A patch of β-strand surface that mixes exposed leucines with lysine and arginine poses an awkward problem: a binder has to cover the hydrocarbon without stranding the charges or the polar backbone. The patch in this case belonged to CsgH, a curli-like amyloid fiber formation chaperone from Desulfocurvibacter africanus, and the binder was a 114-residue nanobody.

Target sequence: MQGKLVSTTRDGLLHVQAVCVSKLQGRVSYELQVCKRGAGGVASSRQAGAKLALVGETPLADLRLSVGSKDVLSVVLRLRMDGHVASAELIHP

Starting nanobody: QVQLVESGGGLVQAGGSLRLSCAASGSSLSGDDMGWYRQAPGKQRELVAAISSTGQTFYADSVKGRFTLSRDNAKNTVYLQMNSLKPEDTAVYYCNVFGAGEYWGQGTQVTVSS

Here is the predicted structure of the unmutated complex.
């Protein structure tokens, strides 16, 4: 089982898609942690949930994050399924 | 606030059938994945069947071909049809939505005699 974070920048927003990639079916729980550092200081947020994962890719969450030219953003995805854990990280820019 | 109530358990002979219900009150279950779990005495709770918000299903290997999930959105209810029951299916059965918290009701007892 693997976690995947995919991002694109569009219209001043960073779009981040969190994905579970699995060879097994089952309940996957996830946590997303977002930290943004910029001119306005530091902001952080946490989102958690669970999905039914199938074989292949399963979308978990879709984030739209405002980003300025001096902002640094990190997104950490943590997954758990049947005692197996995985993580993925994204840093923007 | 969603509250879930399990029902439909009972005593049945091996080879028999039961239909469990998971009724939600408060808000709609749309957008949530959900599952049926079971816990036998002295064992950990295990996921036996699940249905996604888009209707995709999962069944544990021990119940494949014998158990079937369905959803009735008008009644805000999910059903577990259990056929060809075996003594090893004896457990308390719980339903729950997939999410950040795990809140469990009293469940419904299923007892399968040989």
């Amino acid at each position: 089982m693997q976690g995947k974070l995919v991002s694109t920048t569009r219209d001043g927003l960073l779009h981040v898609q969190a994905v579970c990639v699995s060879k097994l079916q089952g309940r996957v729980s996830y946590e997303l942690q977002v930290c943004k550092r910029g001119a306005g200081g530091v902001a952080s947020s946490r989102q958690a949930g669970a999905k039914l994962a199938l074989v292949g890719e399963t979308p978990l969450a879709d984030l739209r994050l405002s980003v300025g030219s001096k902002d640094v953003l990190s997104v950490v995805l943590r997954l758990r399924m049947d005692g197996h854990v995985a993580s993925a990280e994204l840093i923007h820019p | 606030q969603v509250q879930l109530v399990e029902s439909g358990g009972g005593l049945v002979q091996a080879g028999g059938s039961l239909r469990l219900s998971c009724a939600a009150s408060g808000s709609s279950l749309s957008g949530d994945d959900m599952g049926w779990y079971r816990q036998a005495p002295g064992k950990q709770r295990e996921l036996v069947a699940a249905i996604s918000s888009t209707g995709q299903t999962f069944y544990a290997d021990s119940v494949k071909g014998r158990f079937t999930l369905s959803r009735d959105n008008a009644k805000n209810t999910v059903y577990l049809q259990m056929n060809s029951l075996k003594p090893e299916d004896t457990a308390v059965y719980y339903c729950n939505v997939f999410g950040a918290g795990e809140y469990w009701g009293q469940g419904t007892q299923v007892t399968v005699s040989s």

Numbering runs sequentially along each chain, not by an antibody scheme. Every structure, and every gain, loss or tie, was computed rather than measured.

At the start, binder D33 in CDR1 lay against target K51, CDR2 covered target L52 and nearby residues, and F98 in CDR3 reached from target R27 to L52. Each trial was built on the current lead, and its swaps were carried forward only if they improved on it.

## Trial 1: F58W/F98I/G99F

Binder F58 rested on target Q25, G26 and L52, and F98 on target R27, A50, K51 and L52, while G99 grazed target R27, G49 and A50. Following F58W/F98I/G99F, predicted binding was severely impaired. No reliable pose emerged. Reshaping both aromatic contacts while adding a ring probably spoiled the fit, but no single swap could be blamed.

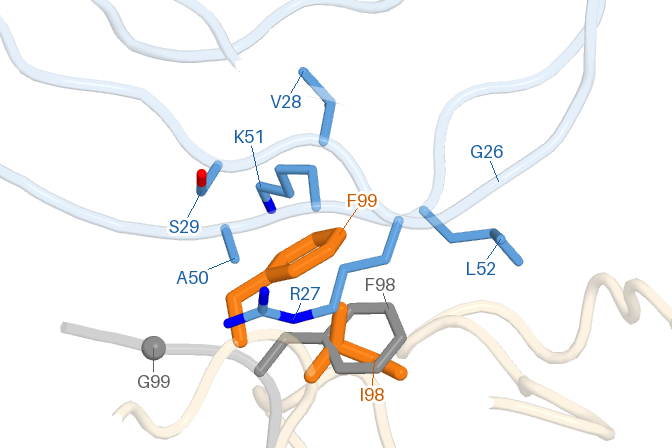
G99F and F98I overlaid on the earlier pose near target R27, A50, K51 and L52, with old side chains gray, new ones orange and target residues blue. Only one of the repeated predictions is pictured each time, with dashes for its possible hydrogen bonds; some don't hold up in repeat predictions, and the text doesn't count them.

## Trial 2: G31T/S52H/F58I

Binder G31 had no steady contact, S52 touched target L52, and F58 covered that leucine along with Q25 and G26. G31T/S52H/F58I rendered the modelled binder far less sticky. It could not be placed with confidence, perhaps because a bulkier histidine and a branched isoleucine disturbed the packing around target L52.

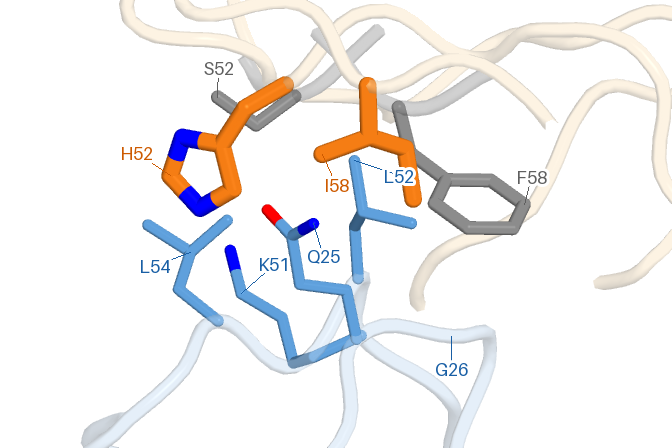
F58I and S52H beside target Q25, G26, K51, L52 and L54.

## Trial 3: S53D/F58M/G99Q

Binder S53 had no steady partner, F58 lay on target Q25, G26 and L52, and G99 skimmed target R27, G49 and A50. Built from the current lead, the S53D/F58M/G99Q variant was predicted to be the stronger binder, and it took over.

D53 formed a salt bridge with target K51, M58 kept the contacts with Q25 and L52, and Q99 made a backbone hydrogen bond to R27. Binder D33 also settled against target L52, and binder A100 against target A48. Another carboxylate beside the lysine and a flexible hydrophobe on the leucine both made chemical sense, though their contributions could not be separated.

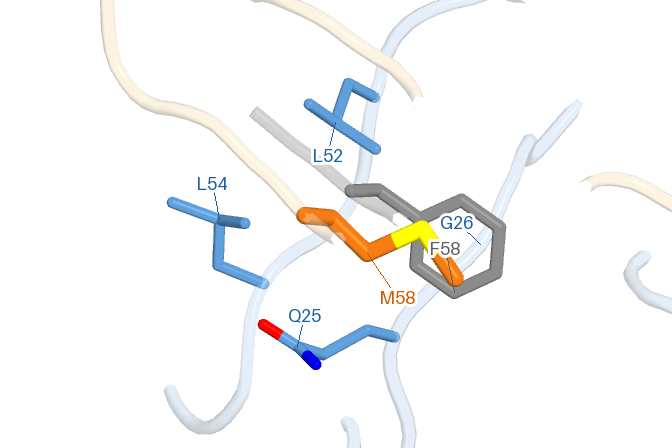
F58M among target Q25, G26, L52 and L54.

## Trial 4: D33T/D53V/Q56R

Binder D33 and D53 now both paired with target K51, D33 also hydrogen-bonded to the L52 backbone, and Q56 leaned on target L54. The binder bearing D33T/D53V/Q56R fell far short of the current lead in the prediction. It had no dependable pose, plausibly because the lysine had lost both acidic partners.

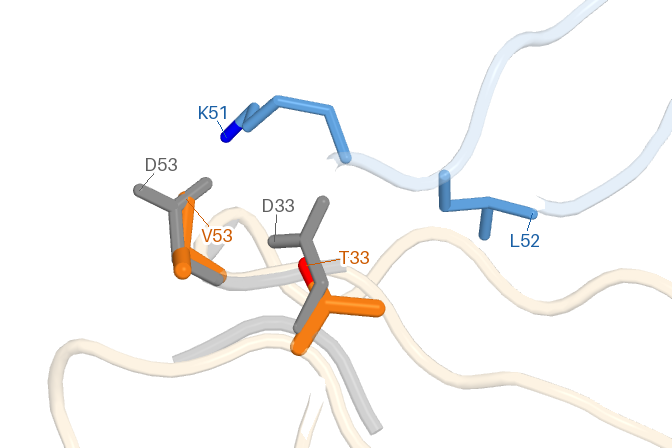
D33T and D53V superimposed on the earlier pose beside target K51 and L52.

## Trial 5: D33N/A50V/I51V

Binder D33 engaged target K51 and L52, binder A50 sat against that leucine, and I51 only brushed it. Following D33N/A50V/I51V, the complex showed much poorer computed binding. Its geometry was uncertain. Asparagine keeps aspartate's shape without its charge, and valine needs more room than alanine, so either change could have hurt.

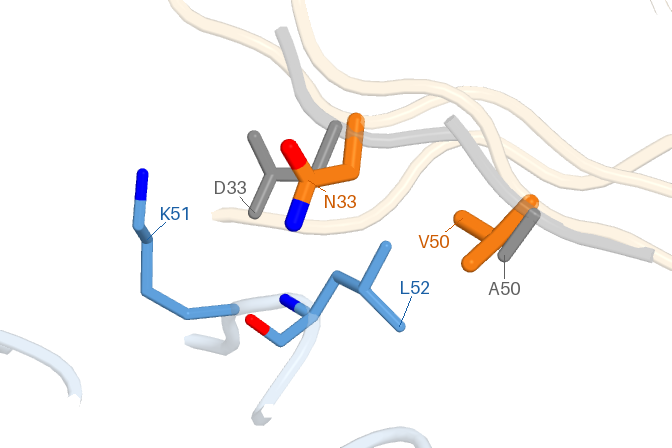
D33N and A50V laid over the earlier pose at target K51 and L52.

## Trial 6: Q56R

Binder Q56 lay against target L54. Q56R alone left the binder about as sticky as before in the model, and was not kept. Arginine still touched L54, presumably because both side chains offer a stretch of methylenes. This pointed to the aspartate swaps as the likelier trouble in trial 4.

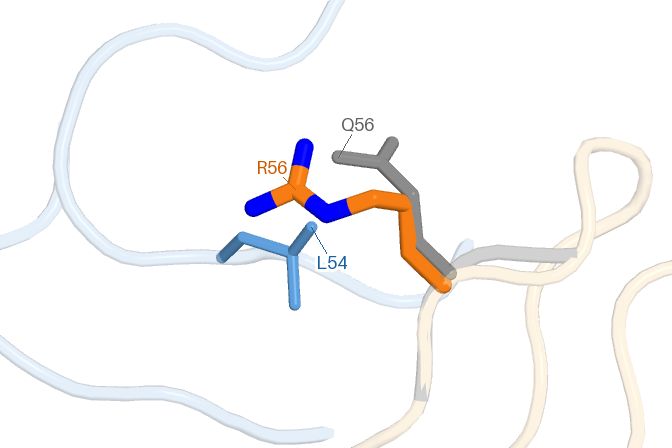
Q56R next to target L54.

## Trial 7: D32Y

Binder D32 made no lasting contact with the target. The D32Y variant was predicted to bind more strongly than its parent and became the current lead. Tyrosine made no lasting contact either, although binder E102 now lay against target R27. An indirect effect on the loops was possible, but the contacts did not clearly explain the gain.

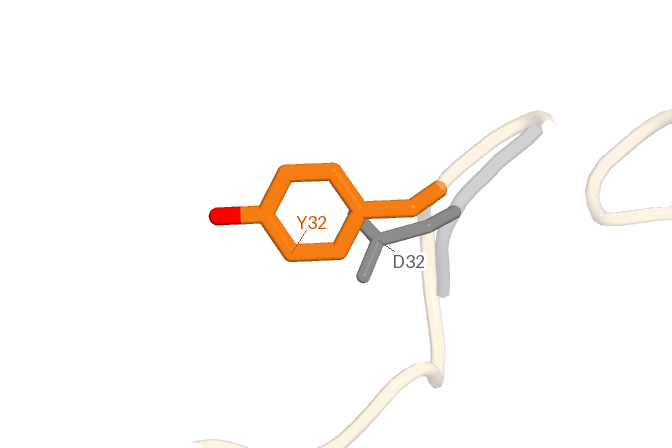
D32Y, with no target residue near enough to be drawn.

## Trial 8: D33P/D53L/A100W

Binder D33 held target K51 and L52, D53 shared the lysine, and A100 touched target A48. With D33P/D53L/A100W, the binder was predicted to underperform the current lead badly. No convincing pose was found. Neither proline nor leucine can form a salt bridge, and the tryptophan may have added crowding.

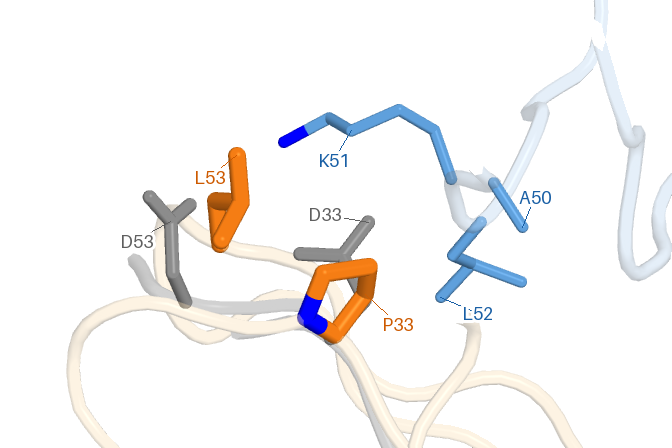
D33P and D53L placed on the earlier pose near target A50, K51 and L52.

## Trial 9: D33E

Binder D33 combined a salt bridge to target K51 with a hydrogen bond to the L52 backbone. Following D33E, modelled binding dropped sharply. The complex no longer had a well-defined arrangement. Since glutamate keeps the charge and adds only a methylene, the site seemed to need a carboxylate at exactly aspartate's reach.

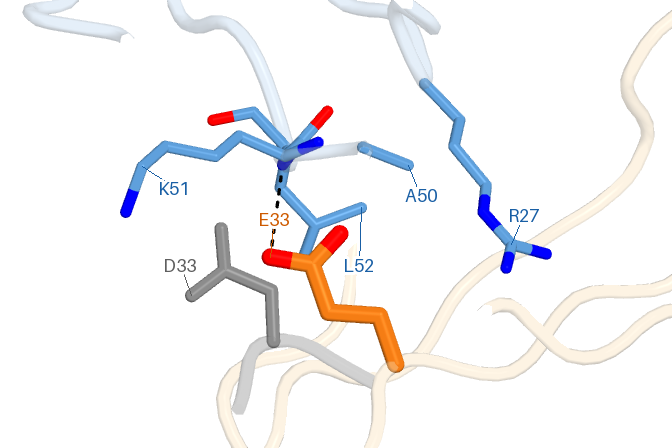
D33E with target R27, A50, K51 and L52.

## Trial 10: D33W/D53W/A100W

The binder's D33 and D53 paired with target K51, and its A100 met target A48. D33W/D53W/A100W made the nanobody far less sticky in the calculation. It found no trustworthy placement. Large indoles offer hydrophobic surface, but that apparently could not replace short acids at a lysine.

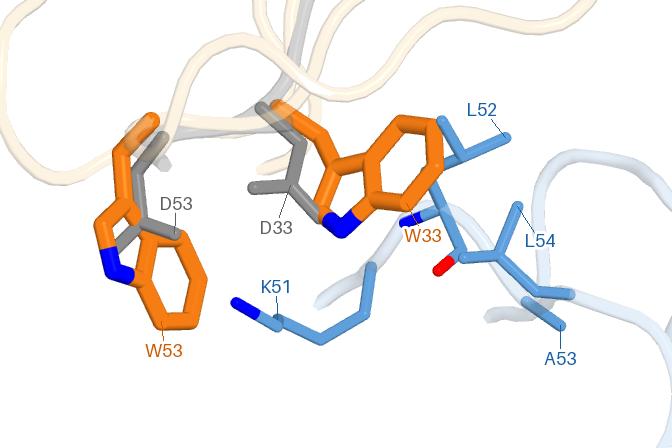
D33W and D53W overlaid on the earlier pose along target K51 to L54.

## Trial 11: S30K/M58E/G101R

Binder S30 had no regular partner, M58 rested on target Q25 and L52, and G101 grazed target R27. The S30K/M58E/G101R variant was predicted to be much the weaker binder. Its pose was unresolved. Glutamate against a leucine would be costly to desolvate, though the positive charges added near a basic site might also have contributed.

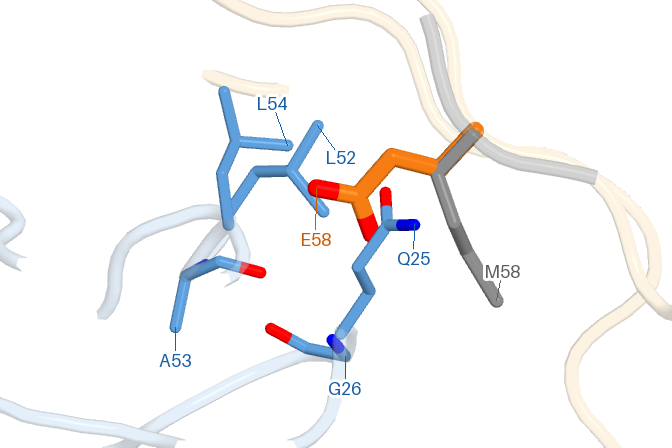
M58E superimposed on the earlier pose near target Q25, G26, L52 and L54.

## Trial 12: I51K

Binder I51 made only glancing contact with target L52. The binder bearing I51K underperformed the current lead in predicted binding.

The new lysine hardly touched the leucine either. Elsewhere, binder S52 closed on target L52, the backbone hydrogen bond to target R27 passed from Q99 to F98, and binder A100 and E102 came off target A48 and R27. This position usually faces the nanobody core, so a charge there may have shifted the loops.

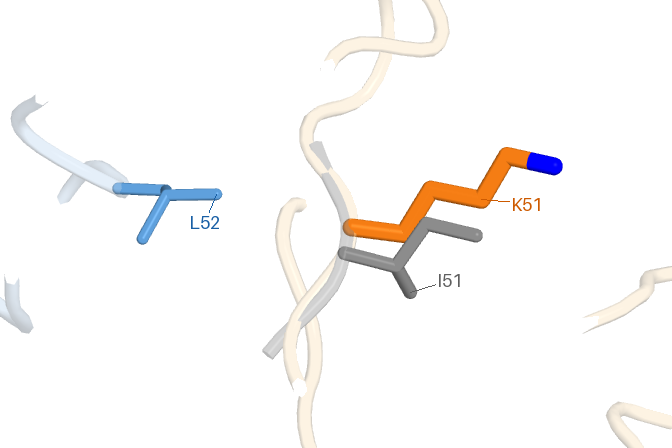
Binder swap I51K near target L52.

## Trial 13: F98W

Binder F98 spanned target R27, A50, K51 and L52. Following F98W, computed binding was greatly impaired. Tryptophan touched the same residues, and binder S52 gained contact with target L52. However, Q99 lost its hydrogen bond to target R27, and binder D33 and L47 lost their packing against target L52 and G26, respectively. The larger ring probably levered its neighbors out of position.

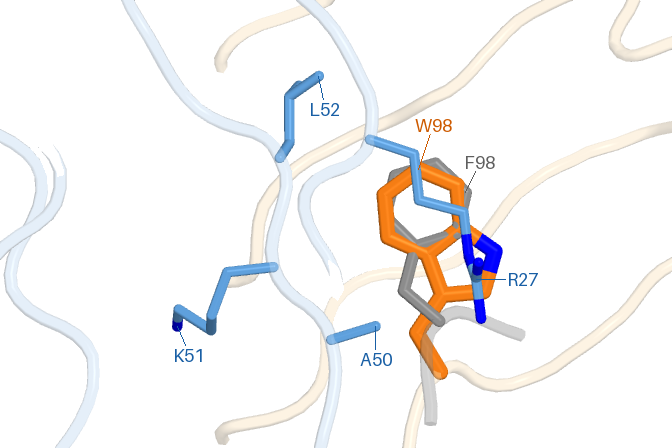
F98W against target R27, A50, K51 and L52.

## Trial 14: F98S

The same phenylalanine lay across target R27 and the strand from A50 to L52. F98S rendered the modelled binder much less sticky. No reliable pose remained. A small polar serine would leave that surface uncovered, so together with the tryptophan result this suggested a need for a hydrophobe of about phenylalanine's size.

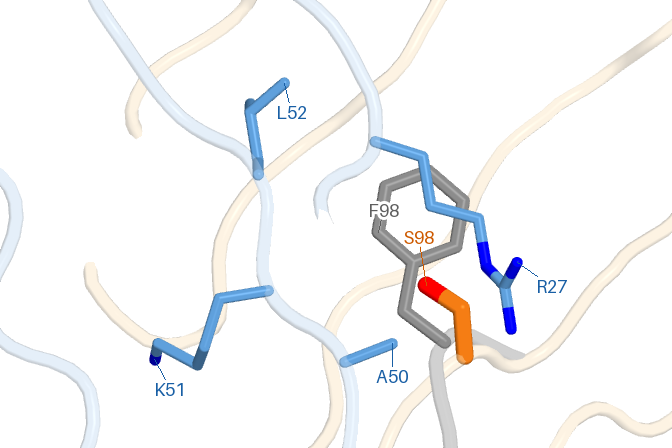
F98S laid over the earlier pose at target R27, A50, K51 and L52.

## Trial 15: A50V

The methyl group of binder A50 met target L52. Made from the current lead, the A50V variant was expected to bind far more weakly. It could not be positioned with any certainty, probably because the leucine left no room for extra methyl groups. This swap alone might have accounted for trial 5.

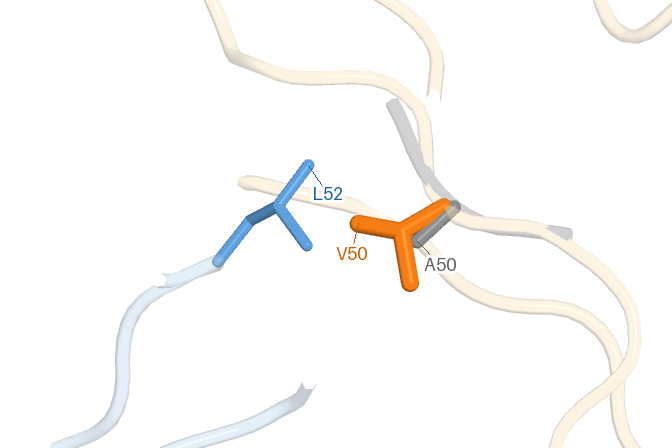
Binder swap A50V placed on the earlier pose beside target L52.

## Trial 16: D33W/S52L/T57Q

Binder D33 gripped target K51 and L52, S52 by now only brushed the leucine, and T57 had no steady contact. The binder bearing D33W/S52L/T57Q trailed the current lead by a wide predicted margin. Its placement was unclear. Losing the aspartate was the likeliest cause, given trial 9, although the other swaps were not tested separately.

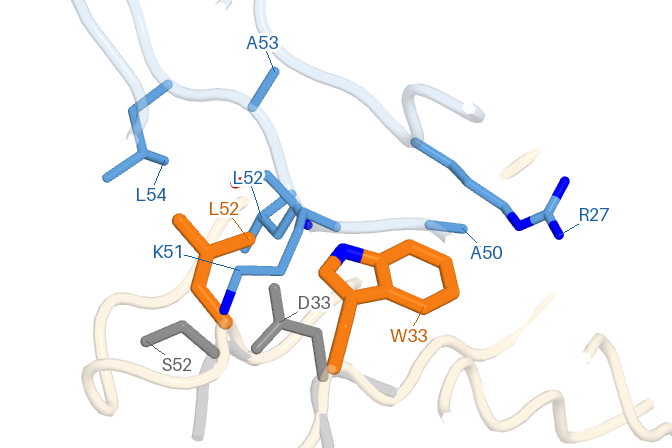
Binder swaps D33W and S52L overlaid on the earlier pose near target R27 and A50 to L54.

## Trial 17: L29I/G101R/E102S

Binder L29 had no consistent contact, G101 skimmed target R27, and E102 formed a salt bridge with that arginine. Following L29I/G101R/E102S, the complex showed improved predicted binding, and all three swaps were kept.

Neither I29 nor R101 touched the target steadily, S102 only grazed R27, and binder L47 came off target G26. These contacts did not explain the gain, but the salt bridge was evidently dispensable in this combination. With G101R tolerated here, suspicion in trial 11 fell more on M58E or S30K.

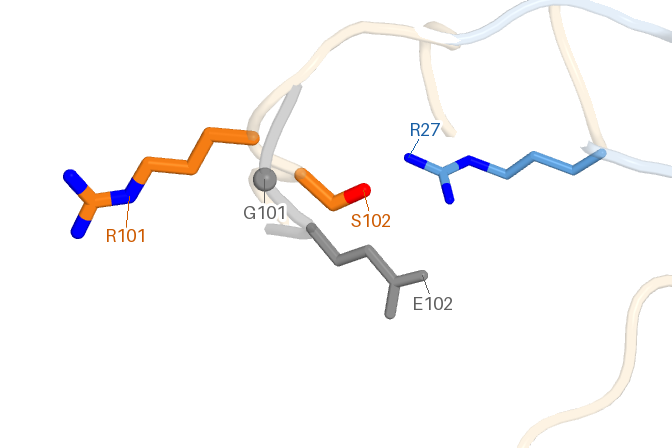
E102S and G101R near target R27.

## Trial 18: A50L/M58H/Q99W

Binder A50 and M58 both touched target L52, M58 also reached Q25, and Q99 made its backbone hydrogen bond to target R27. A50L/M58H/Q99W left the binder far less sticky in the prediction. No credible pose emerged. Leucine probably crowded the spot where valine had already fared poorly, though the two new rings could have shared the blame.

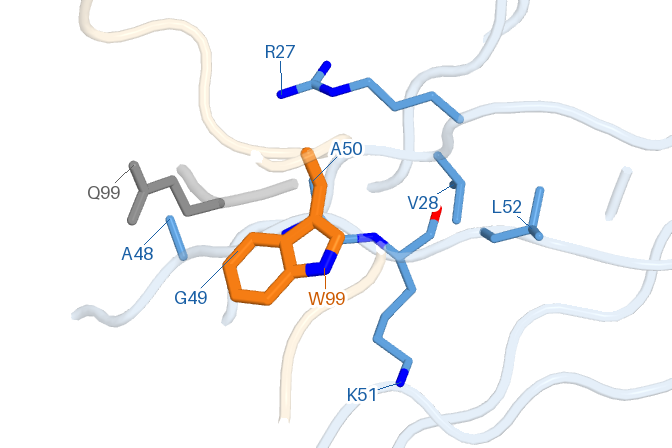
Q99W superimposed on the earlier pose near target R27, V28 and A48 to L52.

## What this target wants

The best design came from trial 17 and was predicted to bind far better than the start, with a confidently modelled interface. It carried L29I/D32Y/S53D/F58M/G99Q/G101R/E102S.

Final nanobody: QVQLVESGGGLVQAGGSLRLSCAASGSSISGYDMGWYRQAPGKQRELVAAISDTGQTMYADSVKGRFTLSRDNAKNTVYLQMNSLKPEDTAVYYCNVFQARSYWGQGTQVTVSS

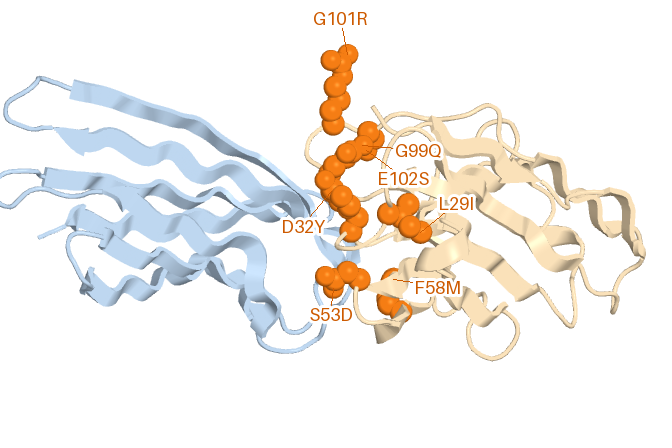
The whole final complex, with the target pale blue, the binder pale orange and side chains that differ from the start as orange spheres.

The predictions favored a close fit around target K51 and L52. On the binder, that meant aspartate at 33, reaching both the lysine and the leucine's backbone, a small alanine at 50 against the leucine, and phenylalanine at 98 spanning toward target R27. Even conservative swaps at these positions caused large predicted losses.

Around that core, they favored another aspartate at 53 for the lysine, a flexible, nonpolar methionine at 58, and glutamine at 99 with its backbone hydrogen bond, although these were only shown to help as a group. Alanine at 100 covered target A48, and position 56 accepted glutamine or arginine against target L54. Other gains came from swaps whose new side chains hardly met the target, so the periphery was worth exploring.

The changes to avoid, by these predictions, were lengthening or removing the acid at binder position 33, adding bulk at 50, putting lysine at 51, and enlarging or removing the ring at 98.